# Reshaping a nanobody's interface with a CopG-domain protein

The target is a ribbon-helix-helix protein of the CopG type from Betaproteobacteria, possibly just one domain of it.

Target sequence: MTNYTEEHRVEEDTSDKLRILIEESGLTQNEALARFNRGQARKMALRTLKSYLASRDAKTRINCSDAILERMRKVLRQT

The starting binder is a nanobody: QVQLQQSGGGLVQAGGSLRLSCAASGRTDGIKVVGWFRQAPGKEREFVGGIFLLSRRATYADSVRGRFTISRDDAKATVYLQMNSLKPEDTAVYYCATAYIGGSLDRESEYDIWGQGTQVTVSS

Modelled complex:
Amino acid sequence: MTNYTEEHRVEEDTSDKLRILIEESGLTQNEALARFNRGQARKMALRTLKSYLASRDAKTRINCSDAILERMRKVLRQT
Amino acid sequence: QVQLQQSGGGLVQAGGSLRLSCAASGRTDGIKVVGWFRQAPGKEREFVGGIFLLSRRATYADSVRGRFTISRDDAKATVYLQMNSLKPEDTAVYYCATAYIGGSLDRESEYDIWGQGTQVTVSS
């Protein structure tokens, strides 16, 4: 029997959701990014992904759009 | 693909306990989350609780927090919902569900495979 640690509800802003998606996939940021970029004419840079995932008070933080979040969901769904 | 077989449930007096089981078979190695939902007569289906399998983290709806606990037998690919201090308002059909994506526990639409449902009736 494995006990699980209770957490707050996981839904916060889109960047928190993006971070959780990648963490729970078991992939590194580089691996997740490679899947995100597969088949794309314009590729996301790793530094852009890191900016989405930066803490809320970091100068490098930028907003992650719903479209970015939804594409990451799609590419990680069948890992 | 993956099949979910639910068991447990039944009739119990208020204050009692039940344990529901959700056994997964088939291609279980890609499952990232397991969720429990319930639907009472005349109501929409609602989230009860869920777990992230990789990080071993759980979340519960406020209405059941402290009373319900999710656990897993890793060897058997089986998830349990332990329901304690049951109340008549817990009466519902309970469903387990799984998904191959680990982004959210409480979004019904993100779950790929659903169990058949198990009736729980709590009498006063």
């Amino acid at each position: 029997m494995t006990n699980y640690t209770e957490e707050h509800r996981v839904e916060e802003d889109t960047s928190d959701k993006l971070r959780i998606l990648i963490e729970e996939s078991g992939l590194t940021q580089n691996e997740a990014l490679a899947r995100f970029n597969r088949g794309q004419a314009r590729k996301m840079a790793l530094r852009t992904l890191k900016s989405y995932l930066a803490s809320r008070d970091a100068k490098t933080r930028i907003n992650c759009s719903d479209a970015i979040l939804e594409r990451m969901r799609k590419v990680l769904r069948q890992t | 693909q993956v099949q979910l077989q639910q068991s447990g449930g039944g009739l119990v007096q208020a204050g009692g306990s039940l344990r529901l089981s959700c056994a997964a078979s088939g291609r279980t190695d890609g499952i990232k989350v397991v969720g429990w939902f319930r639907q009472a007569p005349g109501k929409e289906r609602e989230f009860v609780g869920g777990i992230f399998l990789l990080s071993r983290r759980a979340t519960y709806a406020d209405s059941v927090r402290g009373r319900f606990t999710i656990s897993r037998d890793d060897a058997k690919a089986t998830v349990y919902l332990q329901m304690n201090s049951l109340k008549p308002e817990d009466t519902a059909v309970y469903y387990c569900a799984t998904a191959y994506i680990g982004g959210s526990l409480d979004r019904e639409s993100e779950y790929d495979i659903w169990g058949q449902g198990t009736q729980v009736t709590v009498s006063s």

Residues are numbered sequentially along each chain, without an antibody numbering scheme. All structures and effects on binding described here come from a prediction model, not from laboratory measurement.

The nanobody's CDR2 and nearby framework lie along the target's N-terminal segment, while CDR2 also meets the helix bearing Ile20 and Glu24. In CDR3, Ile101 rests against target Leu21, Arg73, Leu76 and Arg77, and Glu110 and Asp112 pair with those arginines. Each variant is built from, and compared with, the best design so far, called the template. Swaps always refer to the binder.

## CDR2 and CDR3 across the target's face

The first variant combines L53A and G102S. Leu53 grazes target Tyr4, and Gly102 lies lightly against target Ile20, Leu21 and Glu24. It scores far below the template, and the model cannot place it reliably. Glycine may suit a spot with little room, though trimming the leucine could also be responsible.

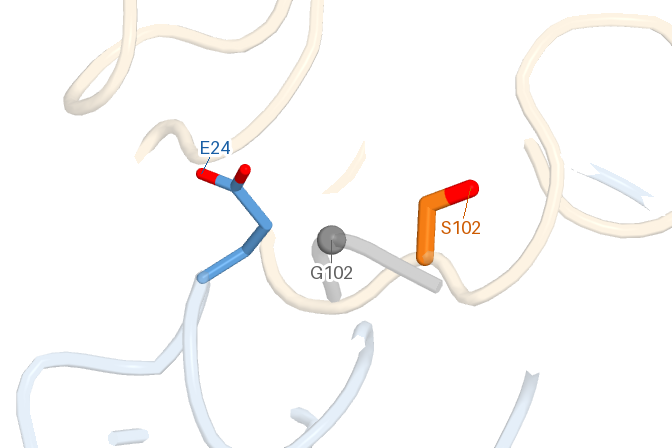
G102S near target Glu24, overlaid on the template's pose, with the old side chain gray, the new one orange and target residues blue. These views use one predicted model apiece and draw its polar contacts as dashes; a bond that most other predictions lack is treated as absent in the text.

D106Y replaces an aspartate that brushes target Arg9, while E110D shortens a glutamate that forms a salt bridge with target Arg73 and a backbone hydrogen bond with Arg77. Predicted affinity decreases sharply, and no dependable pose emerges. Exchanging a small acid for a ring near an arginine is the more drastic change, and so the likelier cause.

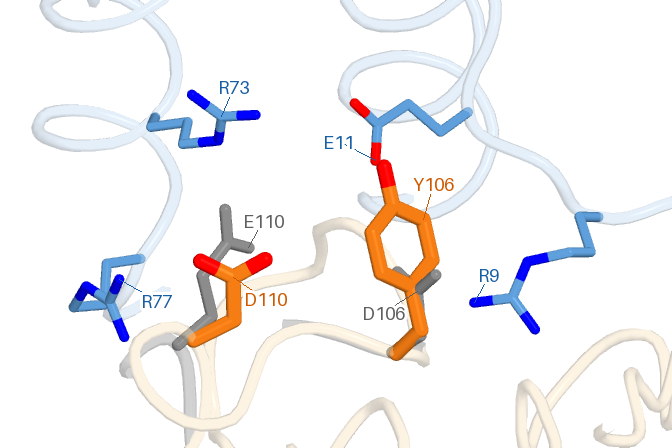
D106Y and E110D overlaid on the template's pose, with target Arg9, Glu11, Arg73 and Arg77.

Next come S55F and R56Y. Ser55 hydrogen-bonds to target Glu24; Arg56 lies on target Thr2 and Tyr4 and pairs its backbone with Thr5. The combination is computed to be strongly unfavorable, leaving the binder's position uncertain. Phenylalanine has no hydroxyl to offer Glu24, and adjacent rings may crowd the loop.

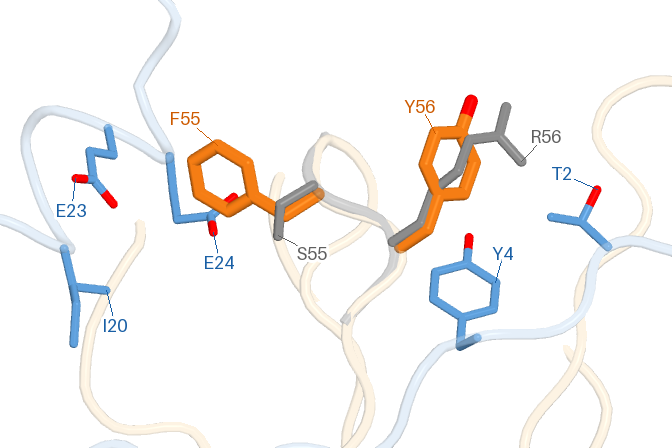
S55F and R56Y overlaid on the template's pose, near target Thr2, Tyr4 and Glu24.

L54N changes a leucine resting on target Glu24, and L105W one with no consistent target contact. This variant is a poorer predicted binder and lacks a reliable pose. Leucine probably covers the glutamate's nonpolar stem better than asparagine can, but the tryptophan may contribute.

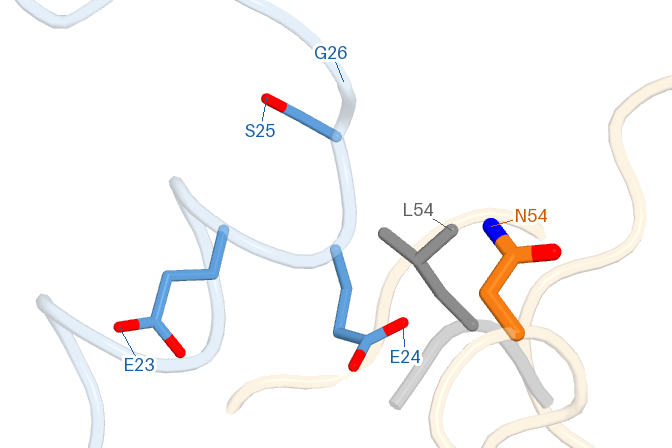
L54N beside target Glu23, Glu24, Ser25 and Gly26.

R57M removes the arginine that forms a salt bridge with target Glu7, and D106W enlarges the aspartate near target Arg9. The result scores far below the template, with no trustworthy placement. Both swaps erase a charge complementary to the nearby target residue, and either loss could matter.

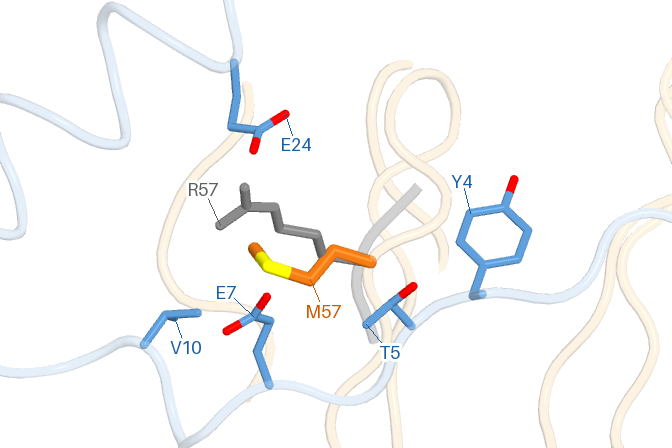
R57M overlaid on the template's pose, near target Tyr4, Glu7 and Glu24.

F52Y adds a hydroxyl to the ring lying on target Ile20 and Glu24. R56K accompanies it, at the position against target Thr2, Tyr4 and Thr5. Predicted affinity increases greatly, and this variant becomes the template. Both new residues keep their predecessors' contacts, so the contacts do not explain the gain. Tyrosine may suit a partly greasy, partly acidic patch, but neither swap can be credited alone.

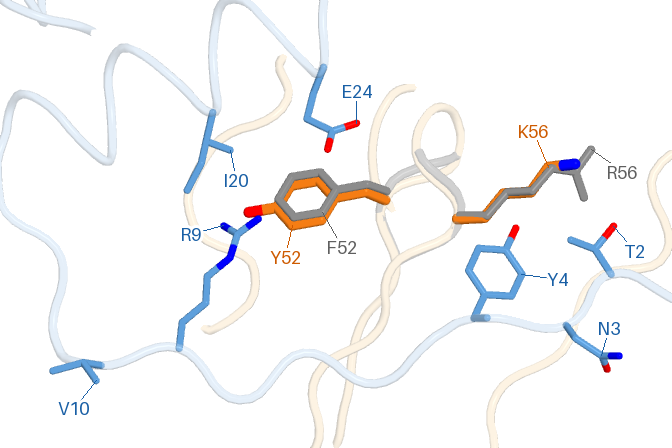
R56K and F52Y with target Thr2, Tyr4, Ile20 and Glu24.

Y52G strips away that ring, while Y100F takes the hydroxyl from Tyr100, which meets target Gln78 through packing and a backbone hydrogen bond. The pair is computed to be highly unfavorable, and the pose becomes uncertain. Leaving target Ile20 and Glu24 uncovered is a plausible reason.

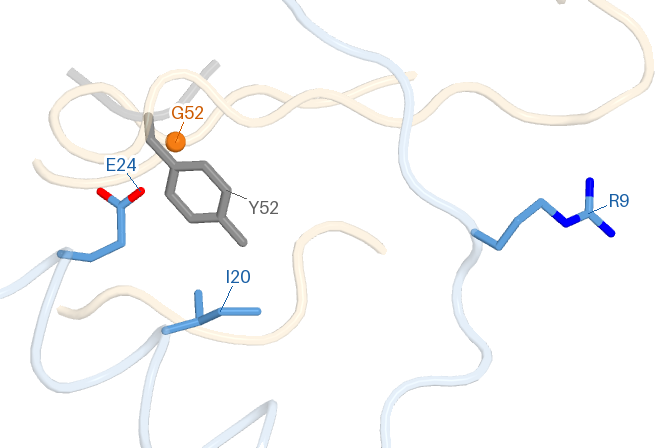
Y52G with target Arg9, Ile20 and Glu24.

## The target's two ends

G30R puts a long side chain where CDR1 skims target Gln78, and E110D again shortens the acid paired with target Arg73. This variant is a better predicted binder, and both swaps are carried forward. Arg30 lies on target Thr79 and hydrogen-bonds to its backbone, taking over from binder Arg27. Asp110 keeps the salt bridge and adds a backbone hydrogen bond with Arg77.

Elsewhere, binder Arg107 settles against target Arg73 and pairs with Glu70, while binder Arg57 escapes the like charge of target Arg9. Better charge matching may underlie the gain. Since E110D is tolerated here, D106Y looks more responsible for the earlier loss, although the template has changed.

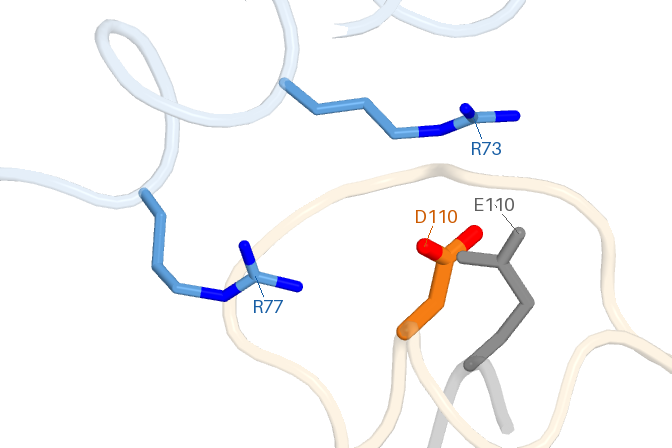
E110D with target Arg73 and Arg77.

V33A trims a valine with no regular target contact, and A58Q replaces an alanine whose backbone hydrogen-bonds to target Thr5 and Glu7. The variant scores above the template and replaces it. Ala33 stays clear of the target, and Gln58 only grazes Glu7. Binder Lys56 loses its hold on target Thr2 and Thr5, and Arg57 its bridge to Glu7. These losses do not explain the gain, but they suggest that gripping the N-terminal segment is dispensable.

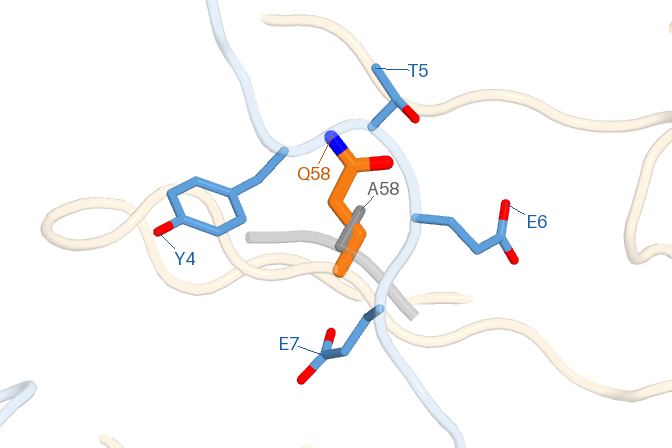
A58Q beside target Tyr4, Thr5, Glu6 and Glu7.

## CDR3 residues 100 to 102, and CDR2 position 58

Y100I changes a tyrosine now just brushing target Leu76 and Arg77, and G102A adds a methyl group near target Ile20, Leu21 and Glu24. Predicted affinity decreases steeply. The binder shifts: Ala102 presses on Glu24, Ile100 makes no lasting contact, and Arg30 leaves target Thr79. Even a methyl may be enough to push the loop off its seat.

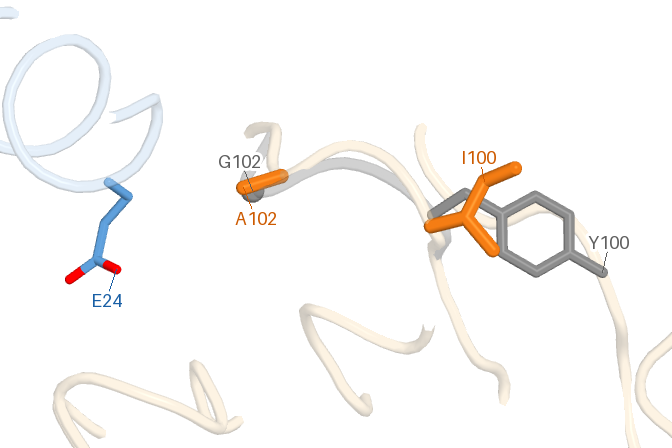
G102A and Y100I near target Glu24, with the template overlaid on the variant's pose.

Q58A restores alanine where glutamine skims target Glu7, paired with G102A at the glycine beside the target helix. The variant scores below the template. The contacts of binder residues 56 to 58 with the N-terminal segment return, and Ala102 again meets Glu24. However, Arg107 loses target Glu70 and Arg73, and Asp110 its backbone bond to Arg77. The helical contacts appear to be worth more than those regained.

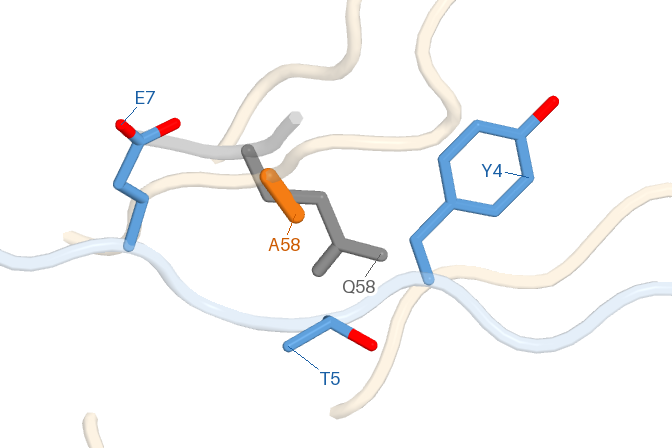
Q58A with target Tyr4, Thr5 and Glu7.

The same Q58A near target Glu7 is then combined with Y100I, beside target Leu76 and Arg77. This is computed to be unfavorable. Ala58 only skims target Tyr4, Glu6 and His8. Ile100 rests on Arg77, binder Ser104 hydrogen-bonds to Arg73, and Asp110 pairs with Arg77, yet Arg30 loses Thr79. Both Y100I variants lose that contact, so Tyr100 may help position CDR1.

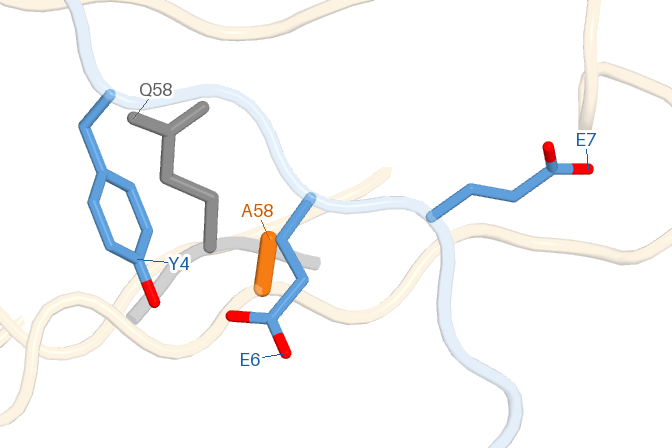
Q58A with target Tyr4, Glu6 and Glu7.

Y100F keeps a ring near target Leu76 and Arg77, while G102W places the largest side chain beside target Leu21 and Glu24. The variant is a far poorer predicted binder, without a credible pose. Crowding by tryptophan would fit the serine and alanine results, though position 102 is never changed alone.

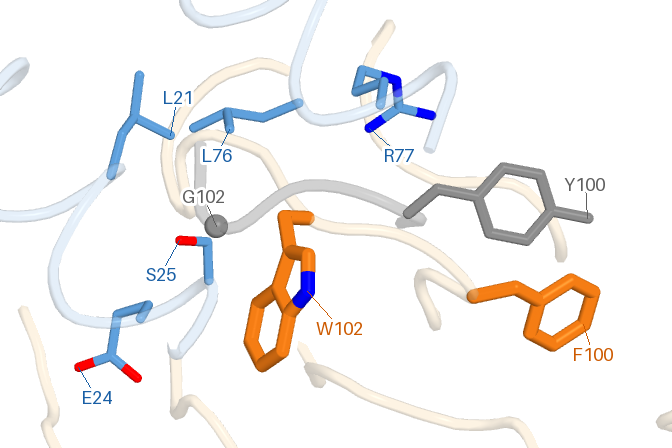
G102W and Y100F with target Leu21, Glu24, Ser25, Leu76 and Arg77.

Q58T shortens the glutamine near target Glu7, and I101F enlarges the isoleucine nestled among target Leu21, Arg73, Leu76 and Arg77. Together they score far below the template. Thr58 grazes target His8 and Phe101 keeps the same neighbors, but the pose moves. Ser104 and Asp110 gain bonds to the target arginines, while binder Arg30, Lys32 and Leu54 lose target Thr79, Ser25 and Glu24, respectively. The ring may be too bulky, levering the other loops away.

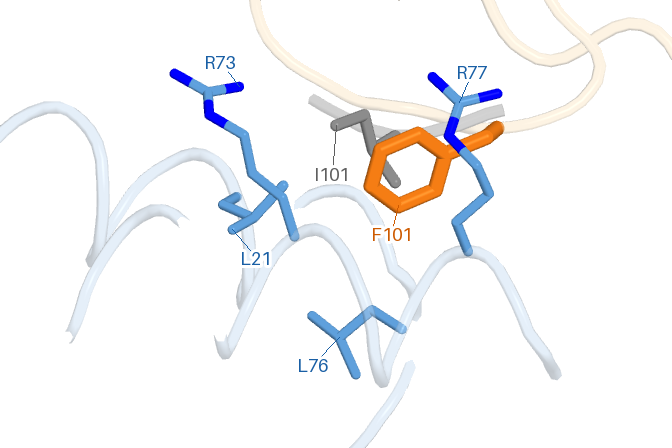
I101F among target Leu21, Arg73, Leu76 and Arg77.

## Charged and aromatic positions around the helices

In the template, Arg30 now lies on target Thr79 and hydrogen-bonds to the Arg77 backbone. Arg57 forms salt bridges with target Glu23 and Glu24, close to the like charge of Arg19. With R30L and R57L, predicted affinity decreases markedly, and the model finds no convincing pose. Leucine's side chain can supply neither the hydrogen bond nor the charge, which probably accounts for the drop.

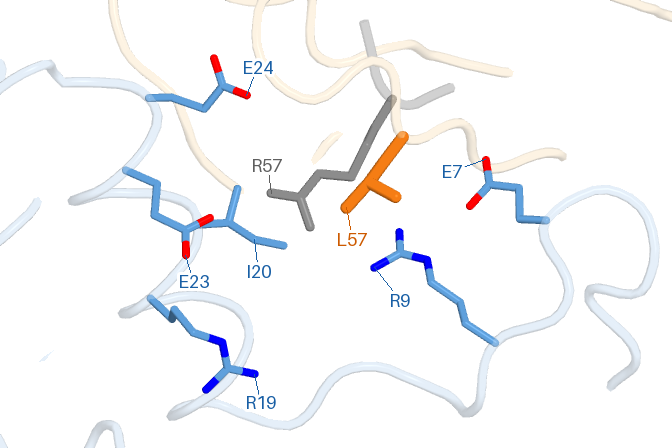
R57L with target Arg19, Ile20, Glu23 and Glu24.

R57S puts a small polar residue opposite the same target glutamates, and S109N enlarges a serine that brushes target Arg77. The change is computed to be very unfavorable, with the placement again uncertain. Methionine, leucine and serine at position 57 all accompany large losses, pointing to a need for positive charge, although each comes with another swap.

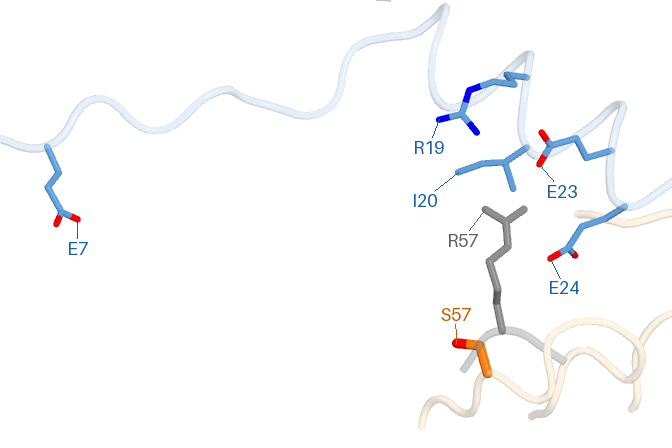
R57S with target Arg19, Ile20, Glu23 and Glu24.

R27K and S109A alter residues in slight contact with target Thr79 and Arg77, respectively. Predicted affinity is essentially unchanged, and the template stays. Lys27 has no persistent contact, while Ala109 still skims Arg77. These peripheral positions seem to tolerate mild changes.

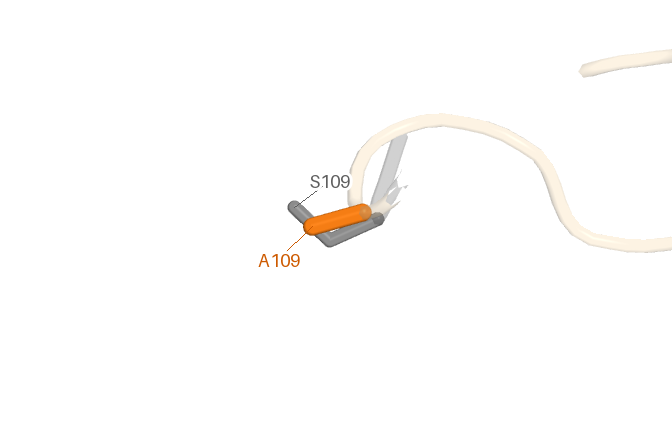
S109A, with no target residue close enough to be drawn.

Y52F removes the hydroxyl from the ring on target Ile20 and Glu24. R107D reverses the charge of the arginine that pairs with target Glu70 and lies against Arg73. The variant scores far below the template and has no reliable pose. Aspartate could repel Glu70, and the hydroxyl may matter too, given the earlier gain that included F52Y.

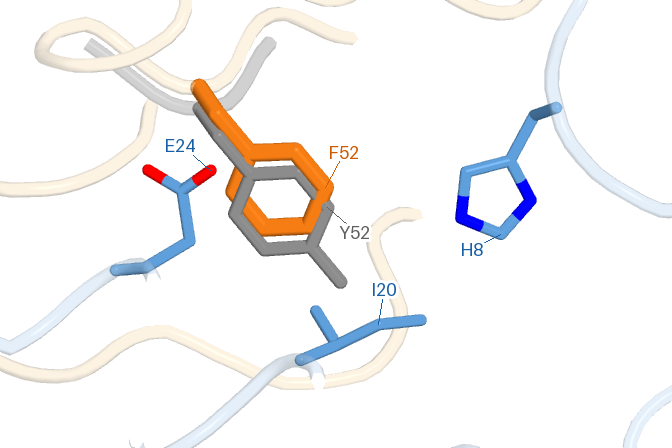
Y52F with target His8, Ile20 and Glu24.

R30F replaces the arginine at target Arg77 and Thr79, and Y52I the tyrosine on target Ile20 and Glu24. This is a much poorer predicted binder, and its pose shifts. Phe30 lies on target Gln78 and Thr79 without the hydrogen bond. Ile52 reaches Glu24 but not Ile20, and binder Ser55 loses its backbone bond to Glu24. Nonpolar bulk alone seems insufficient to replace these residues.

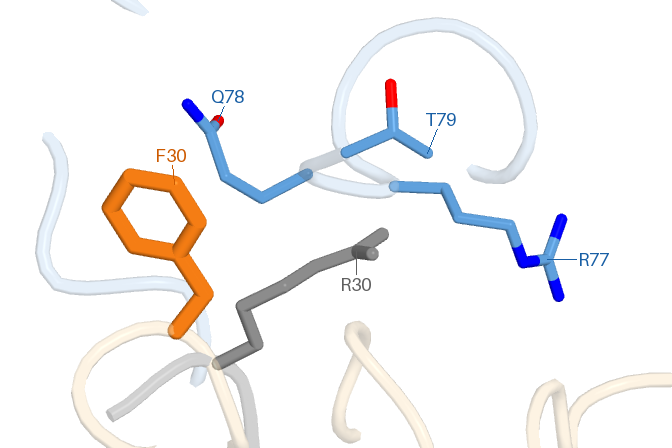
R30F with target Arg77, Gln78 and Thr79.

## The resulting interface

The best design carries G30R, V33A, F52Y, R56K, A58Q and E110D. It scores far above the starting nanobody, and its interface is modelled with confidence.

Final sequence: QVQLQQSGGGLVQAGGSLRLSCAASGRTDRIKAVGWFRQAPGKEREFVGGIYLLSKRQTYADSVRGRFTISRDDAKATVYLQMNSLKPEDTAVYYCATAYIGGSLDRESDYDIWGQGTQVTVSS

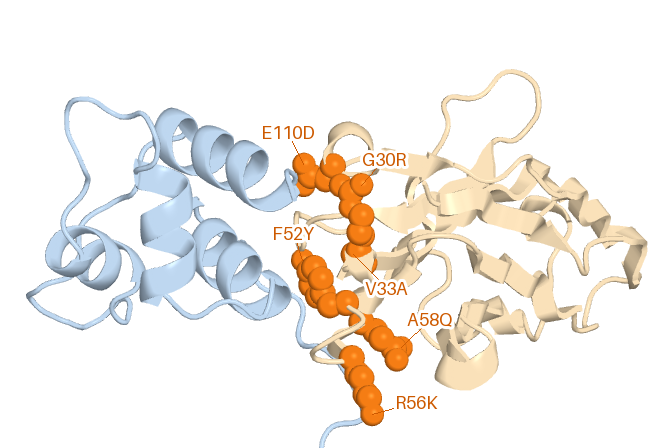
The final complex, with the target pale blue, the binder pale orange and side chains that differ from the start as orange spheres.

The predictions favor a binder centered on the target's helices rather than its N-terminal segment. Because swaps come in pairs, each position's role is inferred. Around target Ile20 and Glu24, the preferred set is tyrosine at 52, leucine at 54, a small hydrogen-bonding serine at 55, and arginine at 57 to pair with Glu23 and Glu24. The patch around target Leu21 and Leu76 suits isoleucine at 101, flanked by Tyr100 and Gly102.

At the target's C-terminal end, the predictions favor acids at 110 and 112 facing Arg73 and Arg77, arginine at 107 facing Glu70, and a long hydrogen-bond donor at 30 reaching Arg77 and Thr79. They disfavor any side chain at 102, aromatic rings at 55, 101 or 106, loss of the ring at 52, and removal or reversal of the paired charges at 57 and 107.